The target was a phage tail assembly protein from Xanthobacter: MASTTITLDEPVLGHGGEIRTLTVREPKGHEFFEFGEPFSHARNPDGTIYSIEIDGVLKKYVAACVENAGEPELMRLCLADAMAVKDAVLGFFTGARLKNSAKSATS

The starting binder was a nanobody, numbered sequentially along its chain: QVQLVESGGGLVQAGGSLRLSCAASGSDISTISMGWYRQAPGKQRELVAAILGRSTIGYADSVKGRFTLSRDNAKNTVYLQMNSLKPEDTAVYYCNVLGMDEYWGQGTQVTVSS

A model of the two together, with the target as the first chain:
Amino acid sequence: MASTTITLDEPVLGHGGEIRTLTVREPKGHEFFEFGEPFSHARNPDGTIYSIEIDGVLKKYVAACVENAGEPELMRLCLADAMAVKDAVLGFFTGARLKNSAKSATS
Amino acid sequence: QVQLVESGGGLVQAGGSLRLSCAASGSDISTISMGWYRQAPGKQRELVAAILGRSTIGYADSVKGRFTLSRDNAKNTVYLQMNSLKPEDTAVYYCNVLGMDEYWGQGTQVTVSS
Repeated sequence: MASTTITLDEPVLGHGGEIRTLTVREPKGHEFFEFGEPFSHARNPDGTIYSIEIDGVLKKYVAACVENAGEPELMRLCLADAMAVKDAVLGFFTGARLKNSAKSATS
Repeated sequence: QVQLVESGGGLVQAGGSLRLSCAASGSDISTISMGWYRQAPGKQRELVAAILGRSTIGYADSVKGRFTLSRDNAKNTVYLQMNSLKPEDTAVYYCNVLGMDEYWGQGTQVTVSS
């Protein structure tokens, strides 16, 4: 199971002292079945498309996948660090799509 | 309606470079998850590079370190810079919105000779 480490621009104080890094693990399959896609696209009636970050879903993945911090610490992250956590979660979904596509292409 | 037009393909010797373009019209793609796909004869279409949302980019292992995805929001265009090309990169290349199946264009042929 993969994980990534984020070095915080602005450390936050946790129960065991200062947190300088966050560990974000890859979402599990059962979490995907329960929470769903964290990012989607929709169409307007005129045929244009727009993106929807499904913030409620993304928040669930962040809460489940950040291993060394809870909601109080996460709520105190600066903007850049919060964006890095979001990007780490979304990066796992991109990676999973690329892995699945590569397996099909080699068959 | 949304249209995606691929261009920039061609014949190139192994070790060479090409830059593919995916020009979008009918919708702003600056925040849309986009992918570059390729399909070689007799094989399934494979995703080789993707941008999720504004900035999260990933690559298939077969192209990592050689291909670079970028997006120019002012031109509403996604690019794929392909360096160190190999004969196995020979395919028709397509772009599309990730997870959508109705915007496939005609693609652009890339042929890498030895």

All structures and effects below were computed, and none was confirmed by experiment.

Variant Ala50Tyr was predicted to be affinity-lowering. In the parent, Ala50 of CDR2 only grazed Thr94 on a target helix. With tyrosine, the binder could not be placed reliably, possibly because the ring was too large for the space beside that helix.

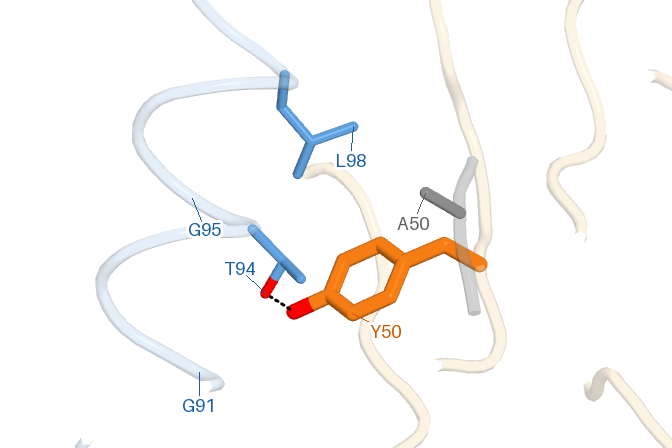
Ala50Tyr is shown with the old side chain in gray, the new one in orange, and target Gly91, Thr94, Gly95 and Leu98 in blue. In every panel, a dashed line is a polar contact in that particular model; the discussion ignores those that don't recur across predictions.

The modelled complex with the binder bearing Thr31Pro + Thr56Tyr + Tyr103Phe was looser than with the parent. Thr31 in CDR1 had made a backbone hydrogen bond to target Ser51, Thr56 in CDR2 had skimmed the helix, and Tyr103 in CDR3 had rested on target Ile49. No dependable pose emerged to show which mutation was responsible.

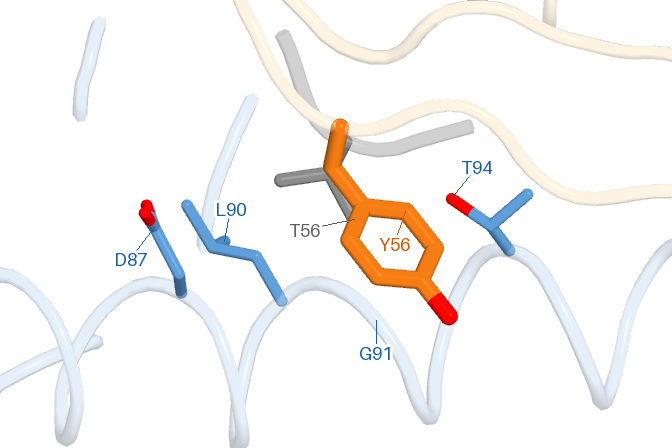
Thr56Tyr is shown beside target Asp87, Leu90, Gly91 and Thr94.

For Ile32Leu + Tyr59Gly, predicted binding was lower. Ile32 in CDR1 had nestled among target strand residues His41, Ile49, Tyr50 and Ser51, while Tyr59 in CDR2 had just reached target Leu98. The variant's placement was uncertain, and either the altered branching or the flexibility of glycine could have contributed.

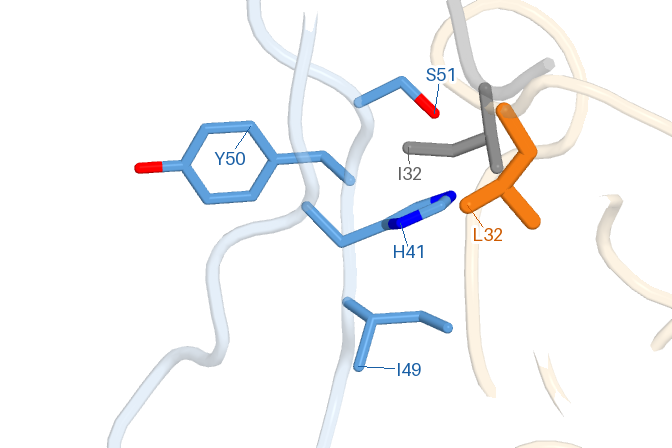
Ile32Leu is shown among target His41, Ile49, Tyr50 and Ser51.

The expected effect of Ile32Asn + Glu102Asp was weaker binding. Asparagine put a polar amide into the strand site, and aspartate shortened the CDR3 side chain that had formed a salt bridge with target Arg43. No reliable pose was obtained, and the starting design remained the parent.

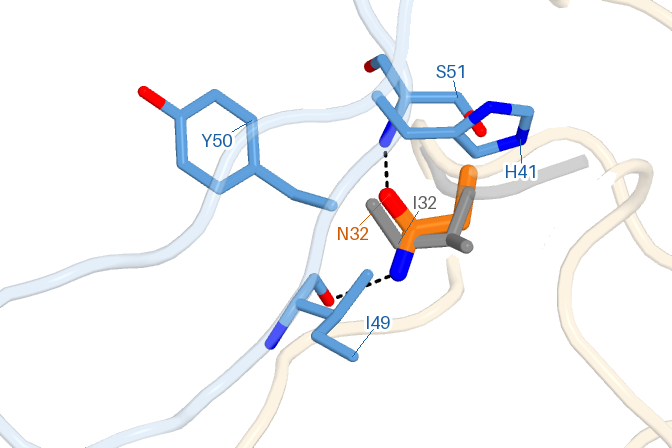
Ile32Asn is shown with target His41, Ile49, Tyr50 and Ser51.

Variant Ala50Val + Thr56Ile was computed to be affinity-enhancing and became the parent. Two marginal contacts with the helix turned into packing: Val50 against target Thr94 and Leu98, and Ile56 against target Asp87 and Leu90. Binder Leu52 also gained contact with target Thr94, and binder Leu98 with target Arg97. Modestly larger aliphatic groups apparently filled gaps along the helix, although neither mutation was tested alone.

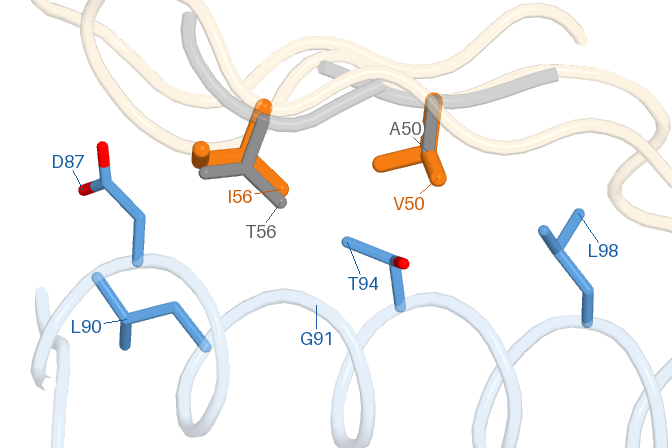
Ala50Val and Thr56Ile are shown along target Asp87, Leu90, Thr94 and Leu98.

With Ile32Glu, the predicted complex was far looser than the parent's, and the binder had no well-defined position. This single mutation suggested that the site formed by target His41, Ile49, Tyr50 and Ser51 needed a nonpolar partner, since burying a carboxylate carries a large desolvation cost.

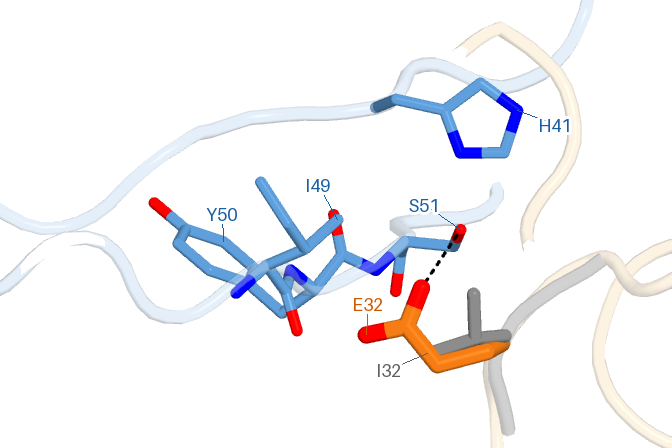
Ile32Glu is shown beside target His41, Ile49, Tyr50 and Ser51.

For Leu52Pro + Gly58Ile + Tyr103Trp, computed binding was much lower. In CDR2, Leu52 had spanned target Phe39, Leu90 and Thr94, and Gly58 had lain at the edge of the helix. Tyr103 had contacted target Ile49 and hydrogen-bonded to target Arg43. Proline may have distorted the loop, or the larger residues may have crowded the interface, but no trustworthy pose distinguished these possibilities.

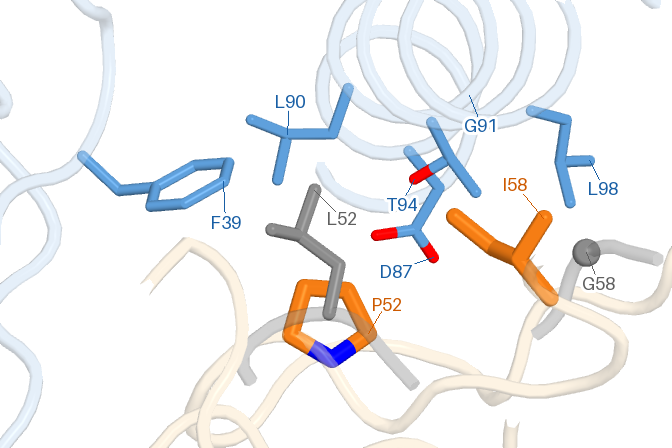
Leu52Pro and Gly58Ile are shown with target Phe39, Leu90, Thr94 and Leu98.

Thr31Glu was expected to make binding neither stronger nor weaker, and it was not retained. The backbone hydrogen bond to target Ser51 gave way to light contact with target Phe39 and Ser51, suggesting that this bond was dispensable and that the position could accommodate a charge.

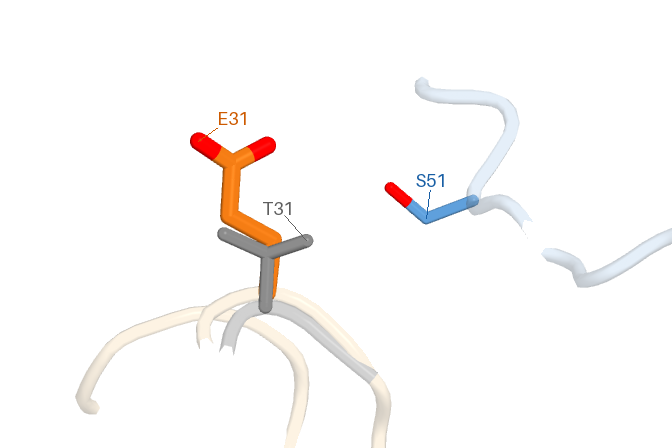
Thr31Glu is shown next to target Ser51.

Variant Asp28Ile + Ser33Gly + Gly58Met was predicted to be strongly affinity-lowering. In CDR1, Asp28 had brushed target Ile49 and Ser33 had made a backbone hydrogen bond to target His41, while Gly58 had grazed target Thr94 and Leu98. The variant could not be positioned with confidence. Bulk at binder position 58 had again accompanied a large loss, hinting at limited room, though other mutations were present both times.

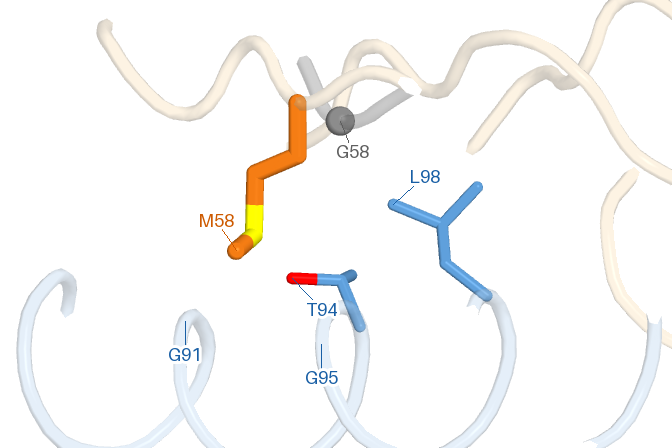
Gly58Met is shown against target Gly91, Thr94, Gly95 and Leu98.

The modelled complex bearing Ile56Leu was about as tight as that of the parent, which was kept. Leucine still packed against target Leu90 but no longer against target Asp87, so the exact branching seemed to matter little here.

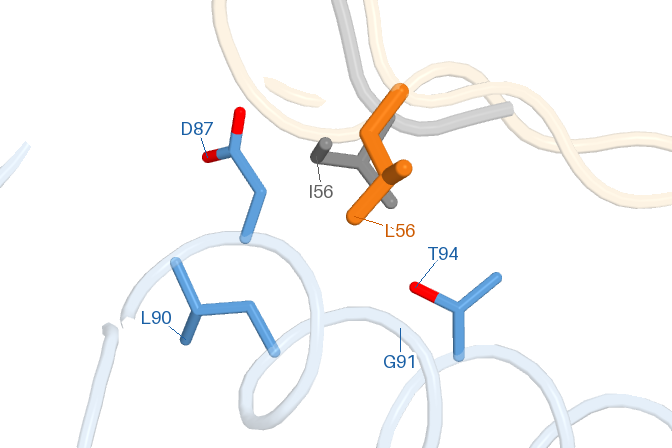
Ile56Leu is shown with target Asp87, Leu90, Gly91 and Thr94.

For Tyr59His, predicted binding was steady, and tyrosine stayed. Both rings made only glancing contact with target Leu98, as would suit a peripheral position. New packing between binder Ser33 and target Phe39 brought no evident benefit.

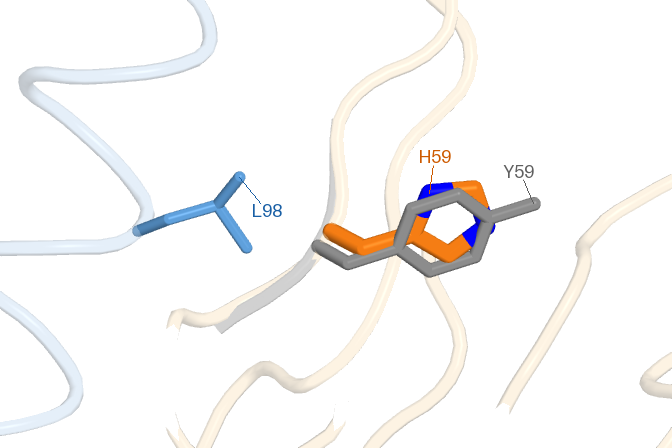
Tyr59His is shown near target Leu98.

The expected effect of Ile32Leu + Ile56Val + Gly99Asp was stronger binding, and all three mutations were carried forward. Gly99 in CDR3 had lacked a stable partner, whereas Asp99 formed a salt bridge with target Arg97. Val56 preserved the packing against target Asp87 and Leu90. Leu32 kept target Ile49, Tyr50 and Ser51 but lost His41, and binder Thr31 lost its bond to target Ser51. The new charge pair was a plausible source of the gain, but it was not isolated.

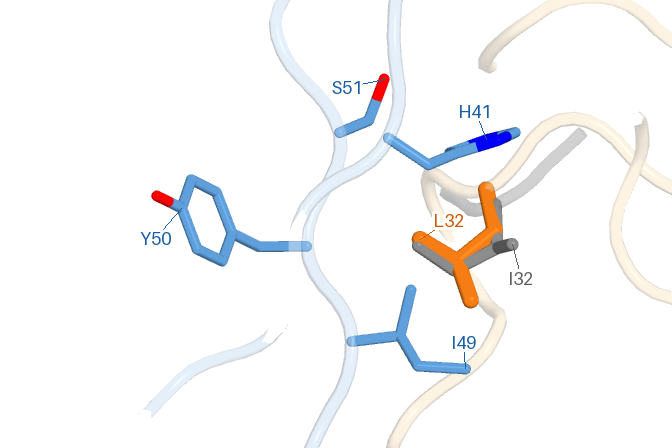
Ile32Leu is shown beside target His41, Ile49, Tyr50 and Ser51.

Variant Thr31Leu + Val50Tyr + Glu102Trp was computed to be sharply affinity-lowering and gave no reliable pose. Thr31 had only skimmed target Ser51, but Val50 had fitted against target Thr94 and Leu98, and Glu102 had paired with target Arg43. Tryptophan could not supply that charge, and tyrosine at binder position 50 had already been unfavorable alone.

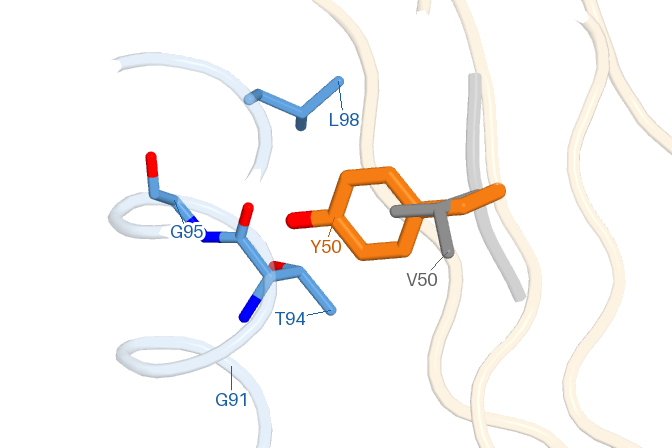
Val50Tyr, laid onto the parent's pose, is shown with target Gly91, Thr94, Gly95 and Leu98.

The predicted complex bearing Leu32Ile + Leu52Ile + Val56Asn was far looser than with the parent. Ile32 exchanged target Ser51 for His41, Ile52 lost target Leu90, and Asn56 traded packing against target Asp87 and Leu90 for a hydrogen bond to target Thr94. Binder Thr31 recovered its bond to target Ser51, while binder Met100 lost target Ile49. The added hydrogen bonds may not have compensated for the packing lost around target Leu90.

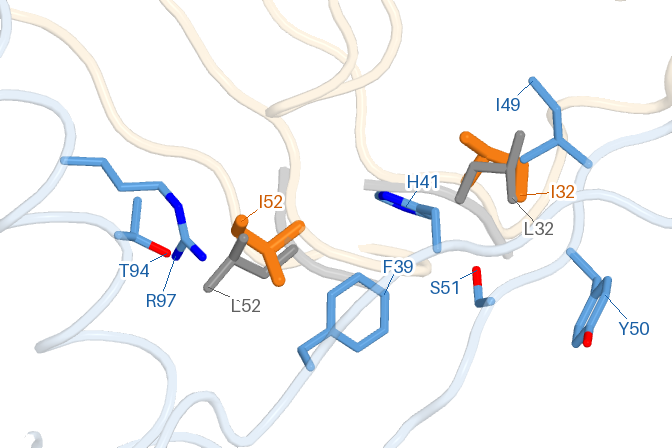
Leu32Ile and Leu52Ile are shown with target Phe39, His41, Ile49, Tyr50 and Thr94.

For Glu102Asp, computed binding was essentially unchanged, and glutamate was kept. The shorter side chain maintained the salt bridge with target Arg43, implying that charge mattered more than length. This also made Ile32Asn the likelier cause of the earlier loss with Ile32Asn + Glu102Asp.

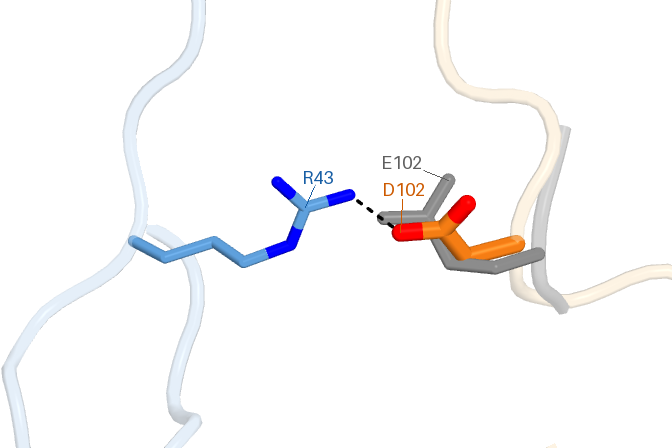
Glu102Asp is shown with target Arg43.

Leu98Gly was expected to make binding much weaker. This CDR3 leucine had lain against target Phe39 and Arg97 and made a backbone hydrogen bond to target His41, whereas glycine merely grazed His41. Binder Val97 and Met100 also lost packing against target His41 and Arg43, respectively, although Thr31 regained its bond to target Ser51. The leucine probably both bridged the target's strand and helix and supported its own loop.

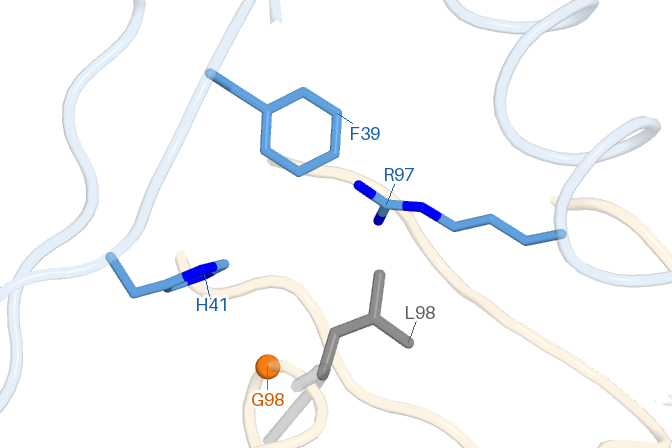
Leu98Gly is shown among target Phe39, His41 and Arg97.

Variant Val97Leu was predicted to be affinity-preserving and was not adopted. Either CDR3 side chain sat against target His41 and Ile49, so the extra carbon appeared to be tolerated without adding anything useful.

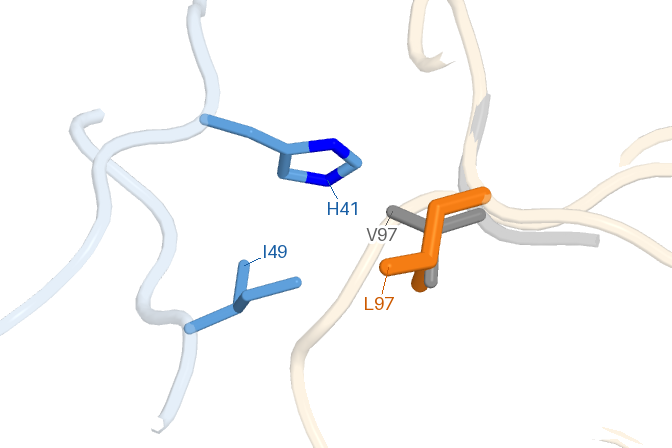
Val97Leu is shown beside target His41 and Ile49.

The modelled complex bearing Gly53Ser was tighter, and this variant became the parent. Gly53 in CDR2 had made no consistent contact, and serine only just reached target Ser51, so the benefit seemed indirect, perhaps through a change in loop conformation. Binder Thr31 and Ser33 gained backbone hydrogen bonds to target Ser51, and binder Arg54 settled against target Glu53. In exchange, binder Ser27 and Leu32 lost packing against target Thr48 and Ser51, respectively, and Ser33 lost its bond to target His41.

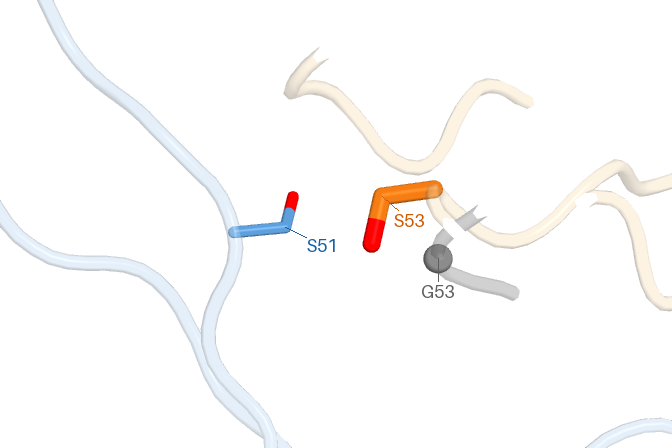
Gly53Ser is shown near target Ser51.

For Leu32Ile + Val56Thr, predicted binding was lower. Ile32 kept target Ile49 but lost target Tyr50, and Thr56 only brushed target Asp87 and Gly91, where valine had packed against Asp87. Binder Met100 lost target His41, while binder Arg54 gained a hydrogen bond to the backbone of target Met83. Reduced packing probably accounted for the decline, though the two reversions were not separated.

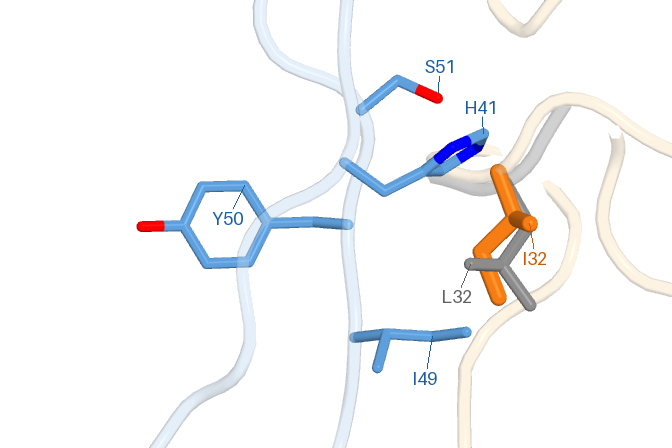
Leu32Ile is shown with target His41, Ile49, Tyr50 and Ser51.

The best design overall carried Ile32Leu + Ala50Val + Gly53Ser + Thr56Val + Gly99Asp. It was predicted to bind far better than the starting nanobody, with a confidently modelled interface.

Its sequence was: QVQLVESGGGLVQAGGSLRLSCAASGSDISTLSMGWYRQAPGKQRELVAVILSRSVIGYADSVKGRFTLSRDNAKNTVYLQMNSLKPEDTAVYYCNVLDMDEYWGQGTQVTVSS

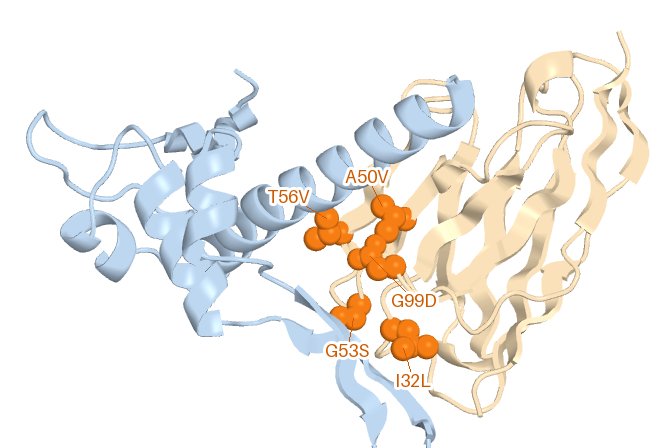
The final complex is shown with the target in pale blue, the binder in pale orange, and side chains that differ from the start as orange spheres.

Taken together, the predictions favored a binder that covered both the target's strands and its helix with medium-sized aliphatic side chains. On the strands, binder Leu32 met target Ile49 and Tyr50, with binder Val2, Val97 and Tyr103 also gathered around Ile49. On the helix, binder Val50 met target Thr94 and Leu98, and valine, isoleucine or leucine suited binder position 56 near target Asp87 and Leu90. Binder Leu52 and Leu98 linked target Phe39 to the helix, with the importance of the latter supported by a single mutation.

Around this core, the predictions favored an acidic residue at binder position 102 facing target Arg43, and probably another at position 99 facing target Arg97. Serine was preferred to glycine at binder position 53, in an arrangement where CDR1 hydrogen-bonded to target Ser51 and binder Arg54 formed salt bridges with target Glu53 and Asp87. The binder changes they disfavored most clearly were a negative charge at position 32, tyrosine at 50 and removal of the side chain at 98. Combined mutations also argued, less firmly, against polar residues at 32 or 56, replacement of Leu52 and bulk at 58.